Substitutions in a minibinder for an antibiotic biosynthesis monooxygenase

Our target is an antibiotic biosynthesis monooxygenase from Alphaproteobacteria.

Target sequence: MTHMGLFVRLDAKPGKEAALEKFLKDALPLAQAETGTPVWYAVKFGPSSFAIFDAFQNDGDRTAHLNGPIAAALMQNADELLATPPVIERWDVLAVK

Starting binder: MTKKELKKKLAKNVRKLKRRFPSNPNMSEMLRKMIDFIEKGSRFYRFYLLILDESYYDMKEKGEEDSEVIEILKEVSKLLRKLIKLSK

This is the structural model for those sequences.
Amino acid sequence: MTHMGLFVRLDAKPGKEAALEKFLKDALPLAQAETGTPVWYAVKFGPSSFAIFDAFQNDGDRTAHLNGPIAAALMQNADELLATPPVIERWDVLAVK
Amino acid sequence: MTKKELKKKLAKNVRKLKRRFPSNPNMSEMLRKMIDFIEKGSRFYRFYLLILDESYYDMKEKGEEDSEVIEILKEVSKLLRKLIKLSK
């Protein structure tokens, strides 16, 4: 059962929208391999506006995800793909079905 | 301490971290990229500062017995903040 998560806003540079979308889609196998990340969504709000929404069972699993290959790949590509640095918000689960 | 001396100390500590924390090779790569962002005046280093702080507090809260990794992270964090101030 998940208890906490991250919400990460990702806004693409002009002309990098498709590349960011592909990056997020290509990250799925990495997320699937993370047994400590049972919930992971890459979402699109508009042409240049995206986010990752994920949830974890505990703080340790969340920290492990932040130190994992998806975050590393994002860090390596962020200045090329994003208009602004990622905005990361932590949250607690209030209700889940 | 000069910017050049700070960078040498940072590189040394990042190598130590890689040796002592081999199960997390991504951290040393992130730190190298972060140093590059700071030197270029890019605000993107801020993304990794959050990750570094979370990792440090998580290790400390769990009472992890690998005190050397905790000390390396503490020193790296201190040196990075000095580099940020010198690089503006």
């Amino acid at each position: 059962m998940t208890h906490m998560g991250l919400f990460v806003r990702l806004d693409a540079k002009p002309g990098k929208e498709a590349a960011l979308e592909k990056f997020l889609k290509d990250a799925l196998p990495l997320a699937q391999a993370e047994t400590g990340t049972p919930v992971w969504y890459a979402v699109k709000f508009g042409p240049s506006s995206f986010a990752i929404f994920d949830a974890f069972q505990n703080d340790g699993d969340r920290t492990a995800h932040l130190n994992g290959p998806i975050a590393a790949a994002l860090m390596q590509n962020a200045d090329e793909l994003l208009a602004t640095p990622p905005v990361i918000e932590r949250w607690d689960v209030l209700a889940v079905k | 301490m000069t910017k050049k001396e700070l960078k040498k100390k940072l590189a040394k500590n990042v190598r130590k971290l890689k040796r002592r924390f081999p199960s997390n090779p991504n951290m040393s790569e992130m730190l190298r990229k972060m140093i590059d962002f700071i030197e270029k005046g890019s605000r993107f280093y801020r993304f990794y500062l959050l990750i570094l702080d979370e990792s440090y507090y998580d290790m400390k809260e769990k009472g992890e017995e690998d005190s050397e990794v905790i000390e390396i992270l503490k020193e790296v964090s201190k040196l990075l903040r000095k580099l940020i101030k010198l690089s503006k």

Every structure and every change in binding we discuss is computed rather than measured.

We begin with Arg43→Lys, in a binder loop where the arginine rests against the target's Pro85. This substitution leaves predicted binding about where it was. The lysine only grazes Pro85, but it keeps the positive charge, which may be why so little changes. We stay with the starting design.

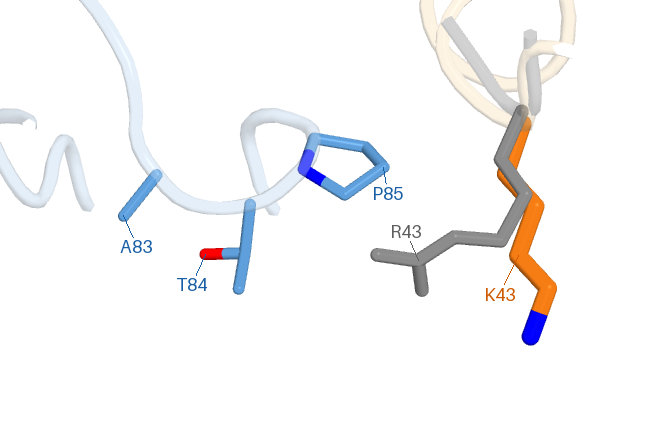
Arg43→Lys near target Ala83, Thr84 and Pro85, with the old side chain gray, the new one orange and the target's residues blue. The close-ups each come from a single predicted structure, whose polar contacts are dashed; the description keeps to bonds found in a majority of the models.

Next comes Phe37→Tyr + Glu61→Gln. Phe37, in the binder's second helix, lies against target Met75 and Asp79, while Glu61, in the third helix, has no steady partner. This binder should bind less avidly than the starting design. It has no reliable placement on the target, so we cannot read new contacts or blame either substitution, and we drop both.

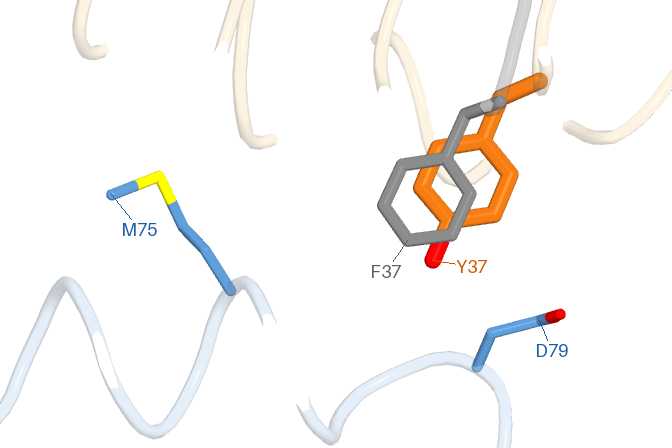
Phe37→Tyr beside target Met75 and Asp79.

Now take Arg43→Lys + Ile51→Leu. The arginine touches target Pro85, and Ile51, in the third helix, meets target Leu66. The pair reduces predicted binding, and we set it aside. The complex is too uncertain to inspect, but since the lysine alone was neutral, suspicion falls on the leucine, which is as greasy as isoleucine but branches differently.

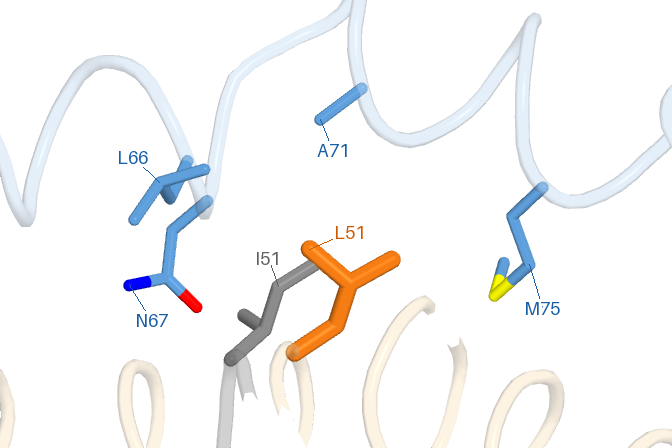
Ile51→Leu among target Leu66, Asn67, Ala71 and Met75.

Our next candidate is Asn26→Gln + Arg43→Lys + Leu50→Phe + Ser55→Asn. Beforehand, these binder residues touch target Ala72, Pro85, Ile88 and Asn67 respectively, the serine through a hydrogen bond. Together, the substitutions shift predicted binding favorably, and all four enter the best design so far.

Phe50 now spans target Leu66, Ile88 and Arg90, and Asn55 keeps the hydrogen bond to Asn67. Gln26 and Lys43 make only glancing contact. A broad ring covering more nonpolar surface is a plausible explanation, though we cannot separate its share.

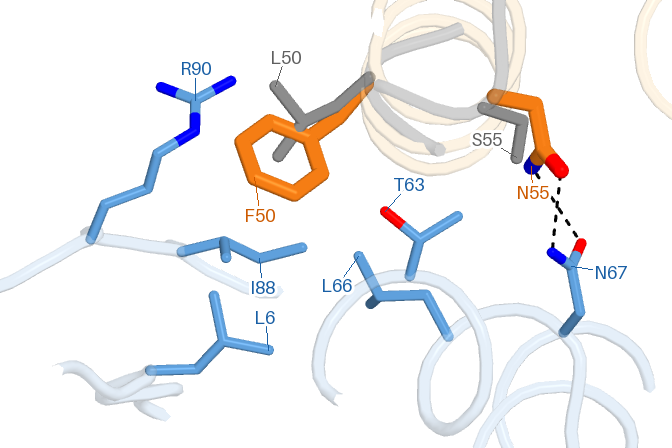
Leu50→Phe and Ser55→Asn with target Leu6, Thr63, Leu66, Asn67, Ile88 and Arg90.

Consider Lys43→Gly + Phe44→Ala + Glu54→Asp. Lys43 brushes target Pro85, and its loop neighbor Phe44 covers target Ala78, Asp79, Leu82, Thr84, Pro85 and Pro86. Glu54, in the third helix, touches target Leu66 and forms a salt bridge with Arg90. We expect this binder to bind less avidly than the best design so far, so we discard it. No dependable pose emerges. All three side chains shrink, and losing the ring could be especially costly.

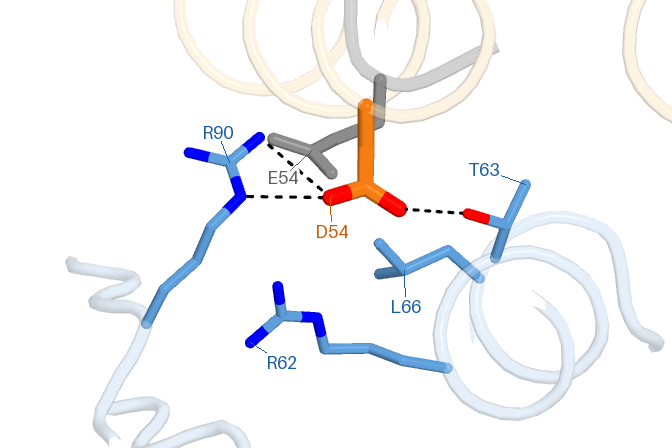
Glu54→Asp near target Arg62, Thr63, Leu66 and Arg90.

We turn to Phe47→Met + Glu61→Lys, both in the third helix. Phe47 sits against target Leu74, Met75, Pro86 and Ile88, and Glu61 still has no steady contact. In this binder, the pair boosts predicted binding, and we carry both forward.

Met47 touches target Met75, Ala78 and Pro86, while Lys61 forms a salt bridge with target Asp59. Reversing the charge near an acidic residue may help, as may a flexible nonpolar chain in place of a rigid ring. Either could be responsible.

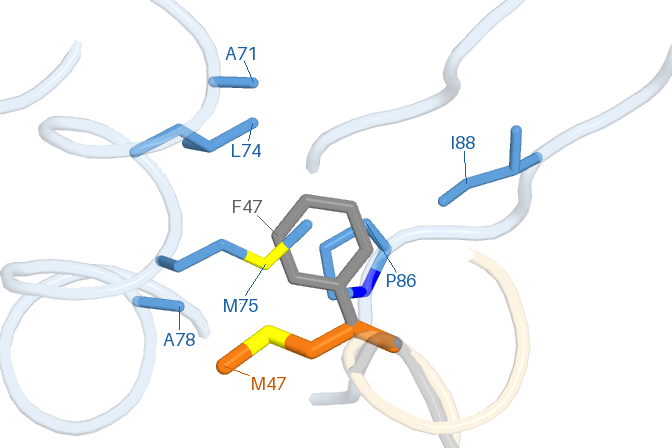
Phe47→Met among target Ala71, Leu74, Met75, Ala78, Pro86 and Ile88.

Then we have Phe37→Leu + Phe44→Ile + Met47→Arg + Asp58→Glu. Phe37 touches target Asp79, Phe44 covers the patch around Leu82, Met47 meets Met75, Ala78 and Pro86, and Asp58 lies against Thr63. These substitutions shift predicted binding very unfavorably, and none is kept. Without a trustworthy pose we can only infer why: two rings disappear, and a charge lands on a largely nonpolar surface.

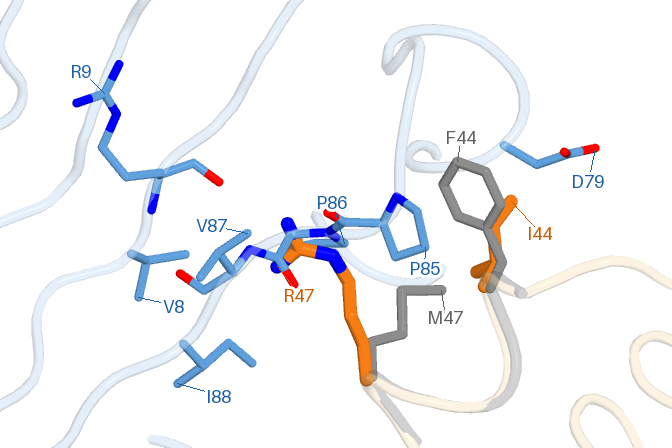
Phe44→Ile and Met47→Arg, laid onto the earlier design's pose, near target Val8, Arg9, Asp79 and Pro85 through Ile88.

Let us look at Lys33→Met + Phe44→Ala. Lys33, in the second helix, skims target Gln76, while Phe44 contacts target Ala78, Asp79, Leu82, Thr84 and Pro85. The resulting binder should bind less avidly than the best design so far, and we leave it behind.

Met33 still only skims Gln76, but Ala44 gives up the whole patch and touches target Met75 instead. The binder shifts, and its Ser42 and Lys43 pick up hydrogen bonds to target Asp79. These apparently cannot make up for the missing ring.

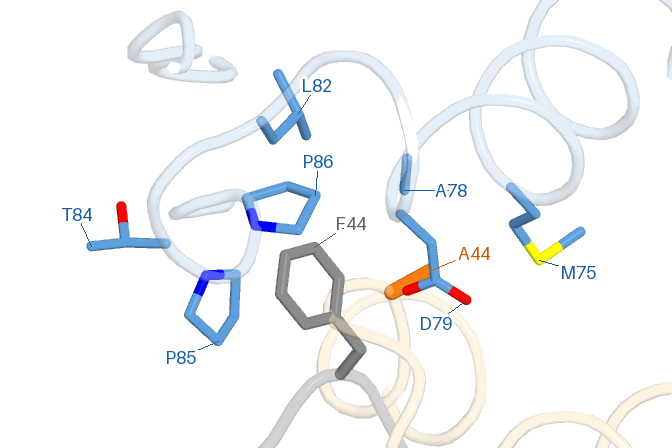
Phe44→Ala with target Met75, Ala78, Asp79, Leu82, Thr84, Pro85 and Pro86.

The next candidate is Gly41→Gln, at a binder loop position with no steady target contact. It reduces predicted binding and is not adopted. The glutamine finds no partner either. Elsewhere some packing is gained, while binder Met47 leaves target Ala78 and binder Tyr48 loses a hydrogen bond to the backbone of target Met75. Perhaps replacing a flexible glycine disturbs the loop.

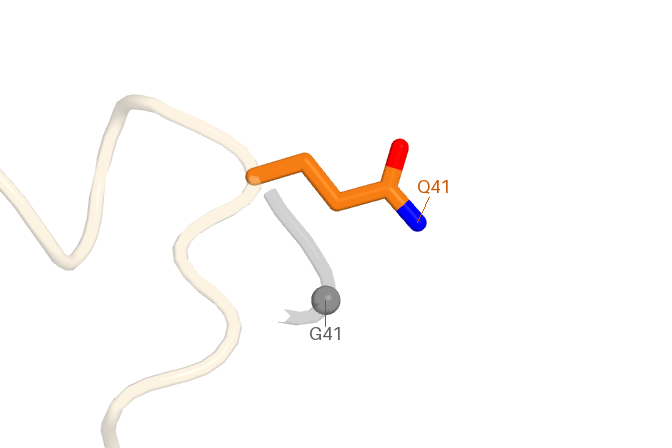
Gly41→Gln, with the old binder laid onto the new pose and no target residue close enough to draw.

Now for Arg32→Asp, in the second helix, where the arginine also has no steady target contact. This substitution shifts predicted binding strongly for the worse, so the arginine stays. The aspartate touches nothing on the target, and binder Tyr48 again loses its backbone hydrogen bond. The contacts do not explain so large an effect, though reversing a charge could unsettle the binder's own helix.

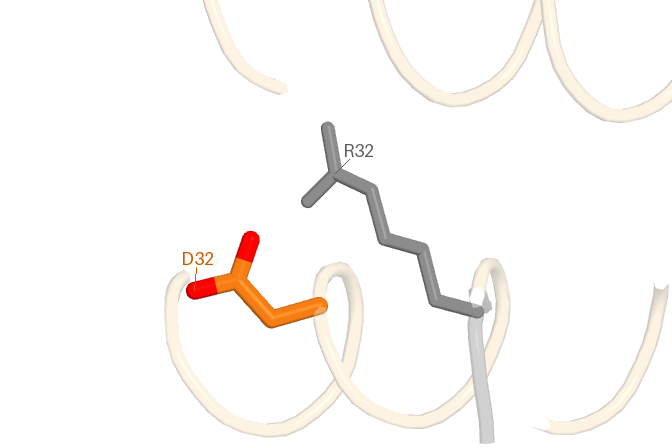
Arg32→Asp, with the old binder laid onto the new pose and no target residue close enough to draw.

Here is Gly41→Gln + Ser42→Pro + Glu54→Asn. Neither loop residue has a steady partner, while Glu54 touches target Leu66 and pairs with Arg90. This binder should bind more avidly than the best design so far, and it takes over that role.

Gln41 now lies against target Asp79 and hydrogen bonds to the backbone of Met75 and Asp79. Asn54 keeps Leu66 but gives up the salt bridge, and binder Met30 gains packing on target Asn67, Ala71 and Ala72. Notice that the same glutamine was unfavorable alone. Pro42 makes no steady contact but may shape the loop so that Gln41 can reach, although Asn54 could matter too.

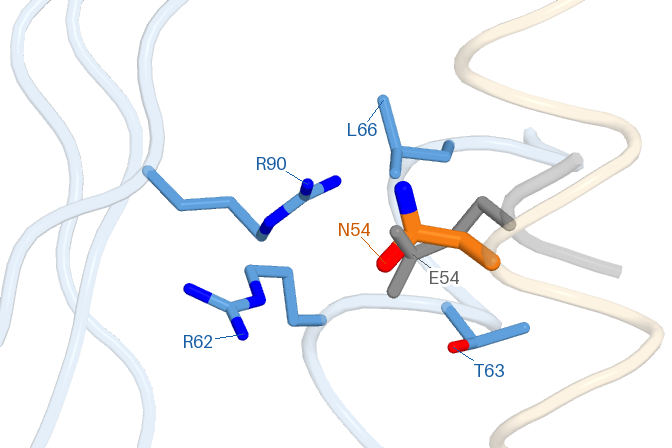
Glu54→Asn near target Arg62, Thr63, Leu66 and Arg90.

We move to Asp58→Tyr in the third helix. The aspartate touches target Asp59 and Thr63, putting two negative charges close together. The substitution boosts predicted binding, and we keep it.

Tyr58 lies across target Asp59, Gly60 and Thr63. It probably helps both by removing repulsion and by laying a flat ring where glycine leaves room. Elsewhere, binder Asn54 gains a hydrogen bond to target Arg90, and binder Phe37 reaches target Ala72.

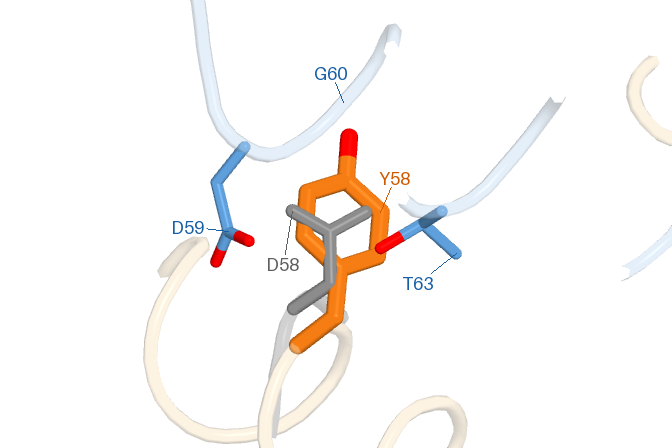
Asp58→Tyr beside target Asp59, Gly60 and Thr63.

Next is Met27→Ile + Asn54→Asp. Met27, in the second helix, touches target Asn67. Asn54 hydrogen bonds to target Thr63 and Arg90 and rests on Leu66. The pair shifts predicted binding sharply downward and is rejected.

Ile27 still touches Asn67, and Asp54 keeps Thr63 and Leu66 while forming a salt bridge with Arg90. Binder Met30 loses target Ala71, but the contacts hardly account for such a drop.

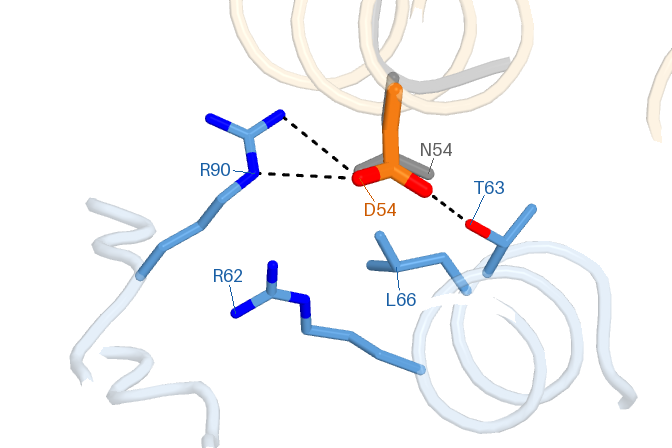
Asn54→Asp near target Arg62, Thr63, Leu66 and Arg90.

Another candidate is Met34→Asn + Asn54→Asp. Met34, in the second helix, has no steady target contact at this stage, and Asn54 has the partners we just saw. We expect much less avid binding than with the best design so far, which we retain.

Asn34 just reaches target Met75, and Asp54 again pairs with Arg90, while binder Met30 and Phe37 lose target Ala71 and Ala72 respectively. Asparagine may support the helix poorly, or the aspartate may be costly to shield from water beside Leu66.

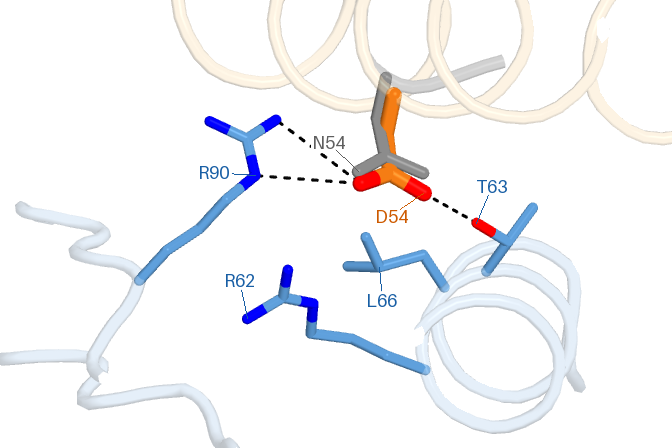
Asn54→Asp with target Arg62, Thr63, Leu66 and Arg90.

Now consider Phe44→Gly alone. The ring currently contacts target Ala78, Asp79, Leu82, Pro85 and Pro86. This substitution greatly reduces predicted binding, and we keep the phenylalanine. The variant has no convincing pose. Glycine removes the side chain and loosens the loop, and the result agrees with the alanine and isoleucine candidates in suggesting that this ring anchors the binder.

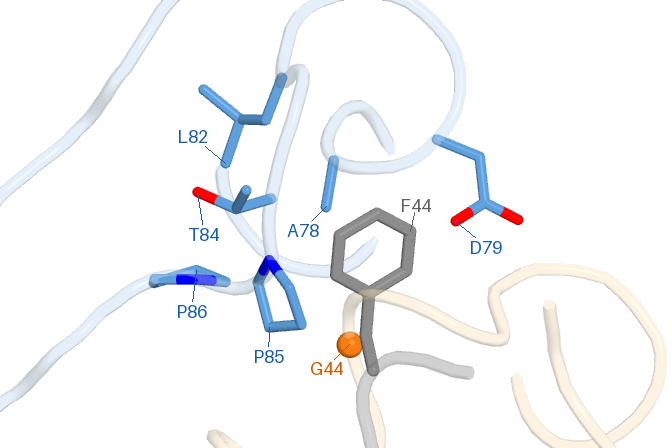
Phe44→Gly with target Ala78, Asp79, Leu82, Thr84, Pro85 and Pro86.

We come to Gln26→Leu + Lys43→Phe + Ile51→Val + Asn54→Ser. By now Gln26 hydrogen bonds to the backbone of target Ala64, Lys43 forms a salt bridge with target Asp79, Ile51 touches target Met75, and Asn54 bonds to target Thr63 and Arg90. The set shifts predicted binding very unfavorably and is dropped. The placement is uncertain, but leucine and phenylalanine cannot make those polar links, and valine and serine have less reach.

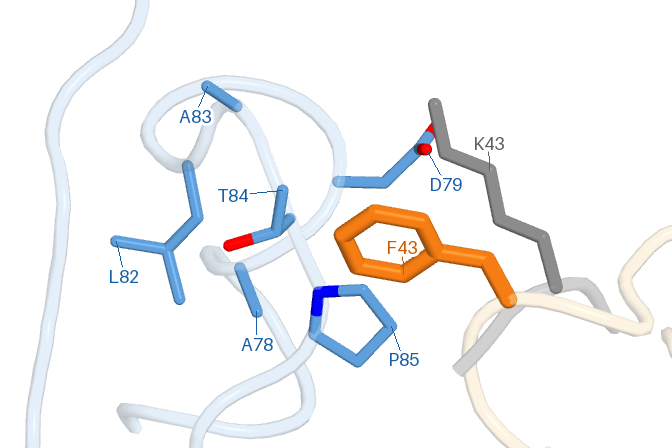
Lys43→Phe near target Ala78, Asp79 and Leu82 through Pro85.

Take Met30→Ala + Gln41→His + Met47→Phe + Phe50→Lys. Met30 covers target Asn67, Ala71, Ala72 and Met75, and Gln41 bonds to the target's backbone. Met47 meets target Met75 and Pro86, and Phe50 spans target Leu6, Leu66, Ile88 and Arg90. This binder should bind far less avidly than the best design so far, so we pass it over. No reliable pose is available. Likely costs include the lost bulk at position 30 and a lysine facing nonpolar residues and a positive arginine.

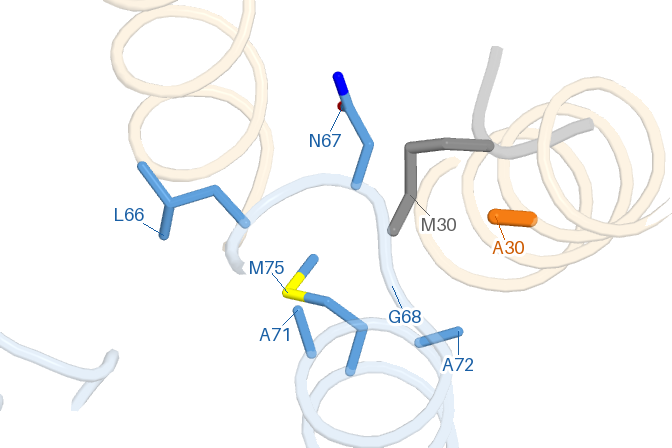
Met30→Ala among target Leu66, Asn67, Gly68, Ala71, Ala72 and Met75.

We also have Phe37→Lys + Asn54→Asp. Phe37 lies on target Ala72, Met75 and Gln76, and Asn54 sits by target Thr63, Leu66 and Arg90. The pair reduces predicted binding and is not kept.

Lys37 loses Ala72 but hydrogen bonds to Gln76, and Asp54 once more pairs with Arg90. Binder Gln41 loses its bond to the backbone of target Asp79, and binder Ile51 leaves target Met75. Every candidate with Asp54 has fared worse, which hints that it suits this site poorly, though it never appears alone.

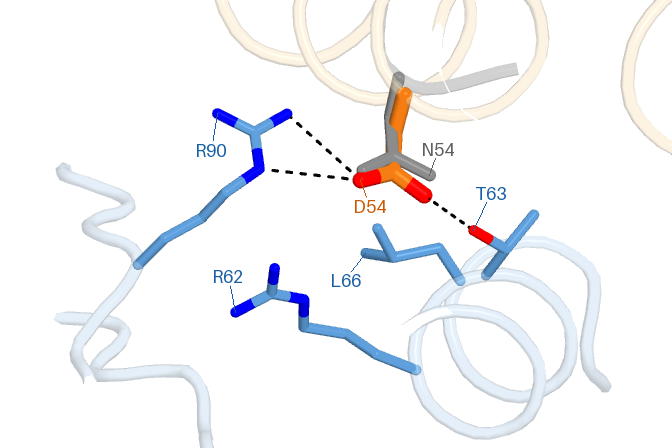
Asn54→Asp beside target Arg62, Thr63, Leu66 and Arg90.

The best design overall is therefore the one completed by Asp58→Tyr. It also carries Gln26, Gln41, Pro42, Lys43, Met47, Phe50, Asn54, Asn55 and Lys61, and it is predicted to bind far better than the start, with a confidently modelled interface.

Final binder: MTKKELKKKLAKNVRKLKRRFPSNPQMSEMLRKMIDFIEKQPKFYRMYLFILDNNYYYMKKKGEEDSEVIEILKEVSKLLRKLIKLSK

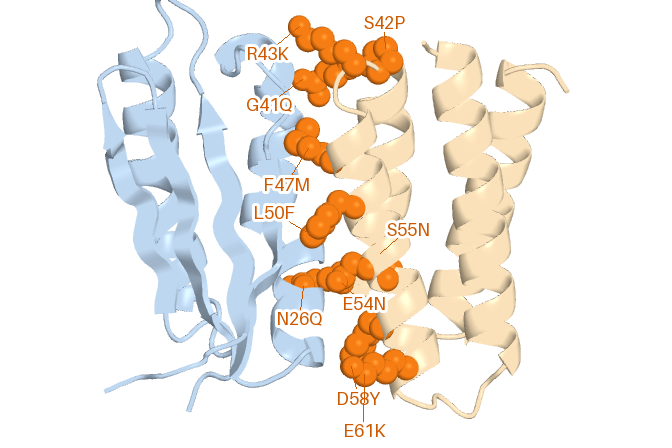
The whole final complex, with the target pale blue, the binder pale orange and the side chains that differ from the start as orange spheres.

So what does this target want? The predictions favor broad nonpolar coverage: binder Phe44 over the target's Leu82, Pro85 and Pro86, Phe50 over its Leu6, Leu66 and Ile88, and Met30, Phe37, Met47, Tyr48 and Ile51 around its Met75. They also favor tyrosine over aspartate at binder position 58, beside target Asp59. Those preferences at 44 and 58 have the clearest support, because each position was tested alone.

Around that packing, the favored design uses neutral amides at binder positions 26, 41, 54 and 55 for hydrogen bonds, with Gln41 accompanied by Pro42, and a lysine at 43 facing target Asp79. The predictions argue against shrinking Phe44 or making Arg32 acidic and, more tentatively, against charges at 37, 47 or 50 and aspartate at 54, even when it makes a salt bridge.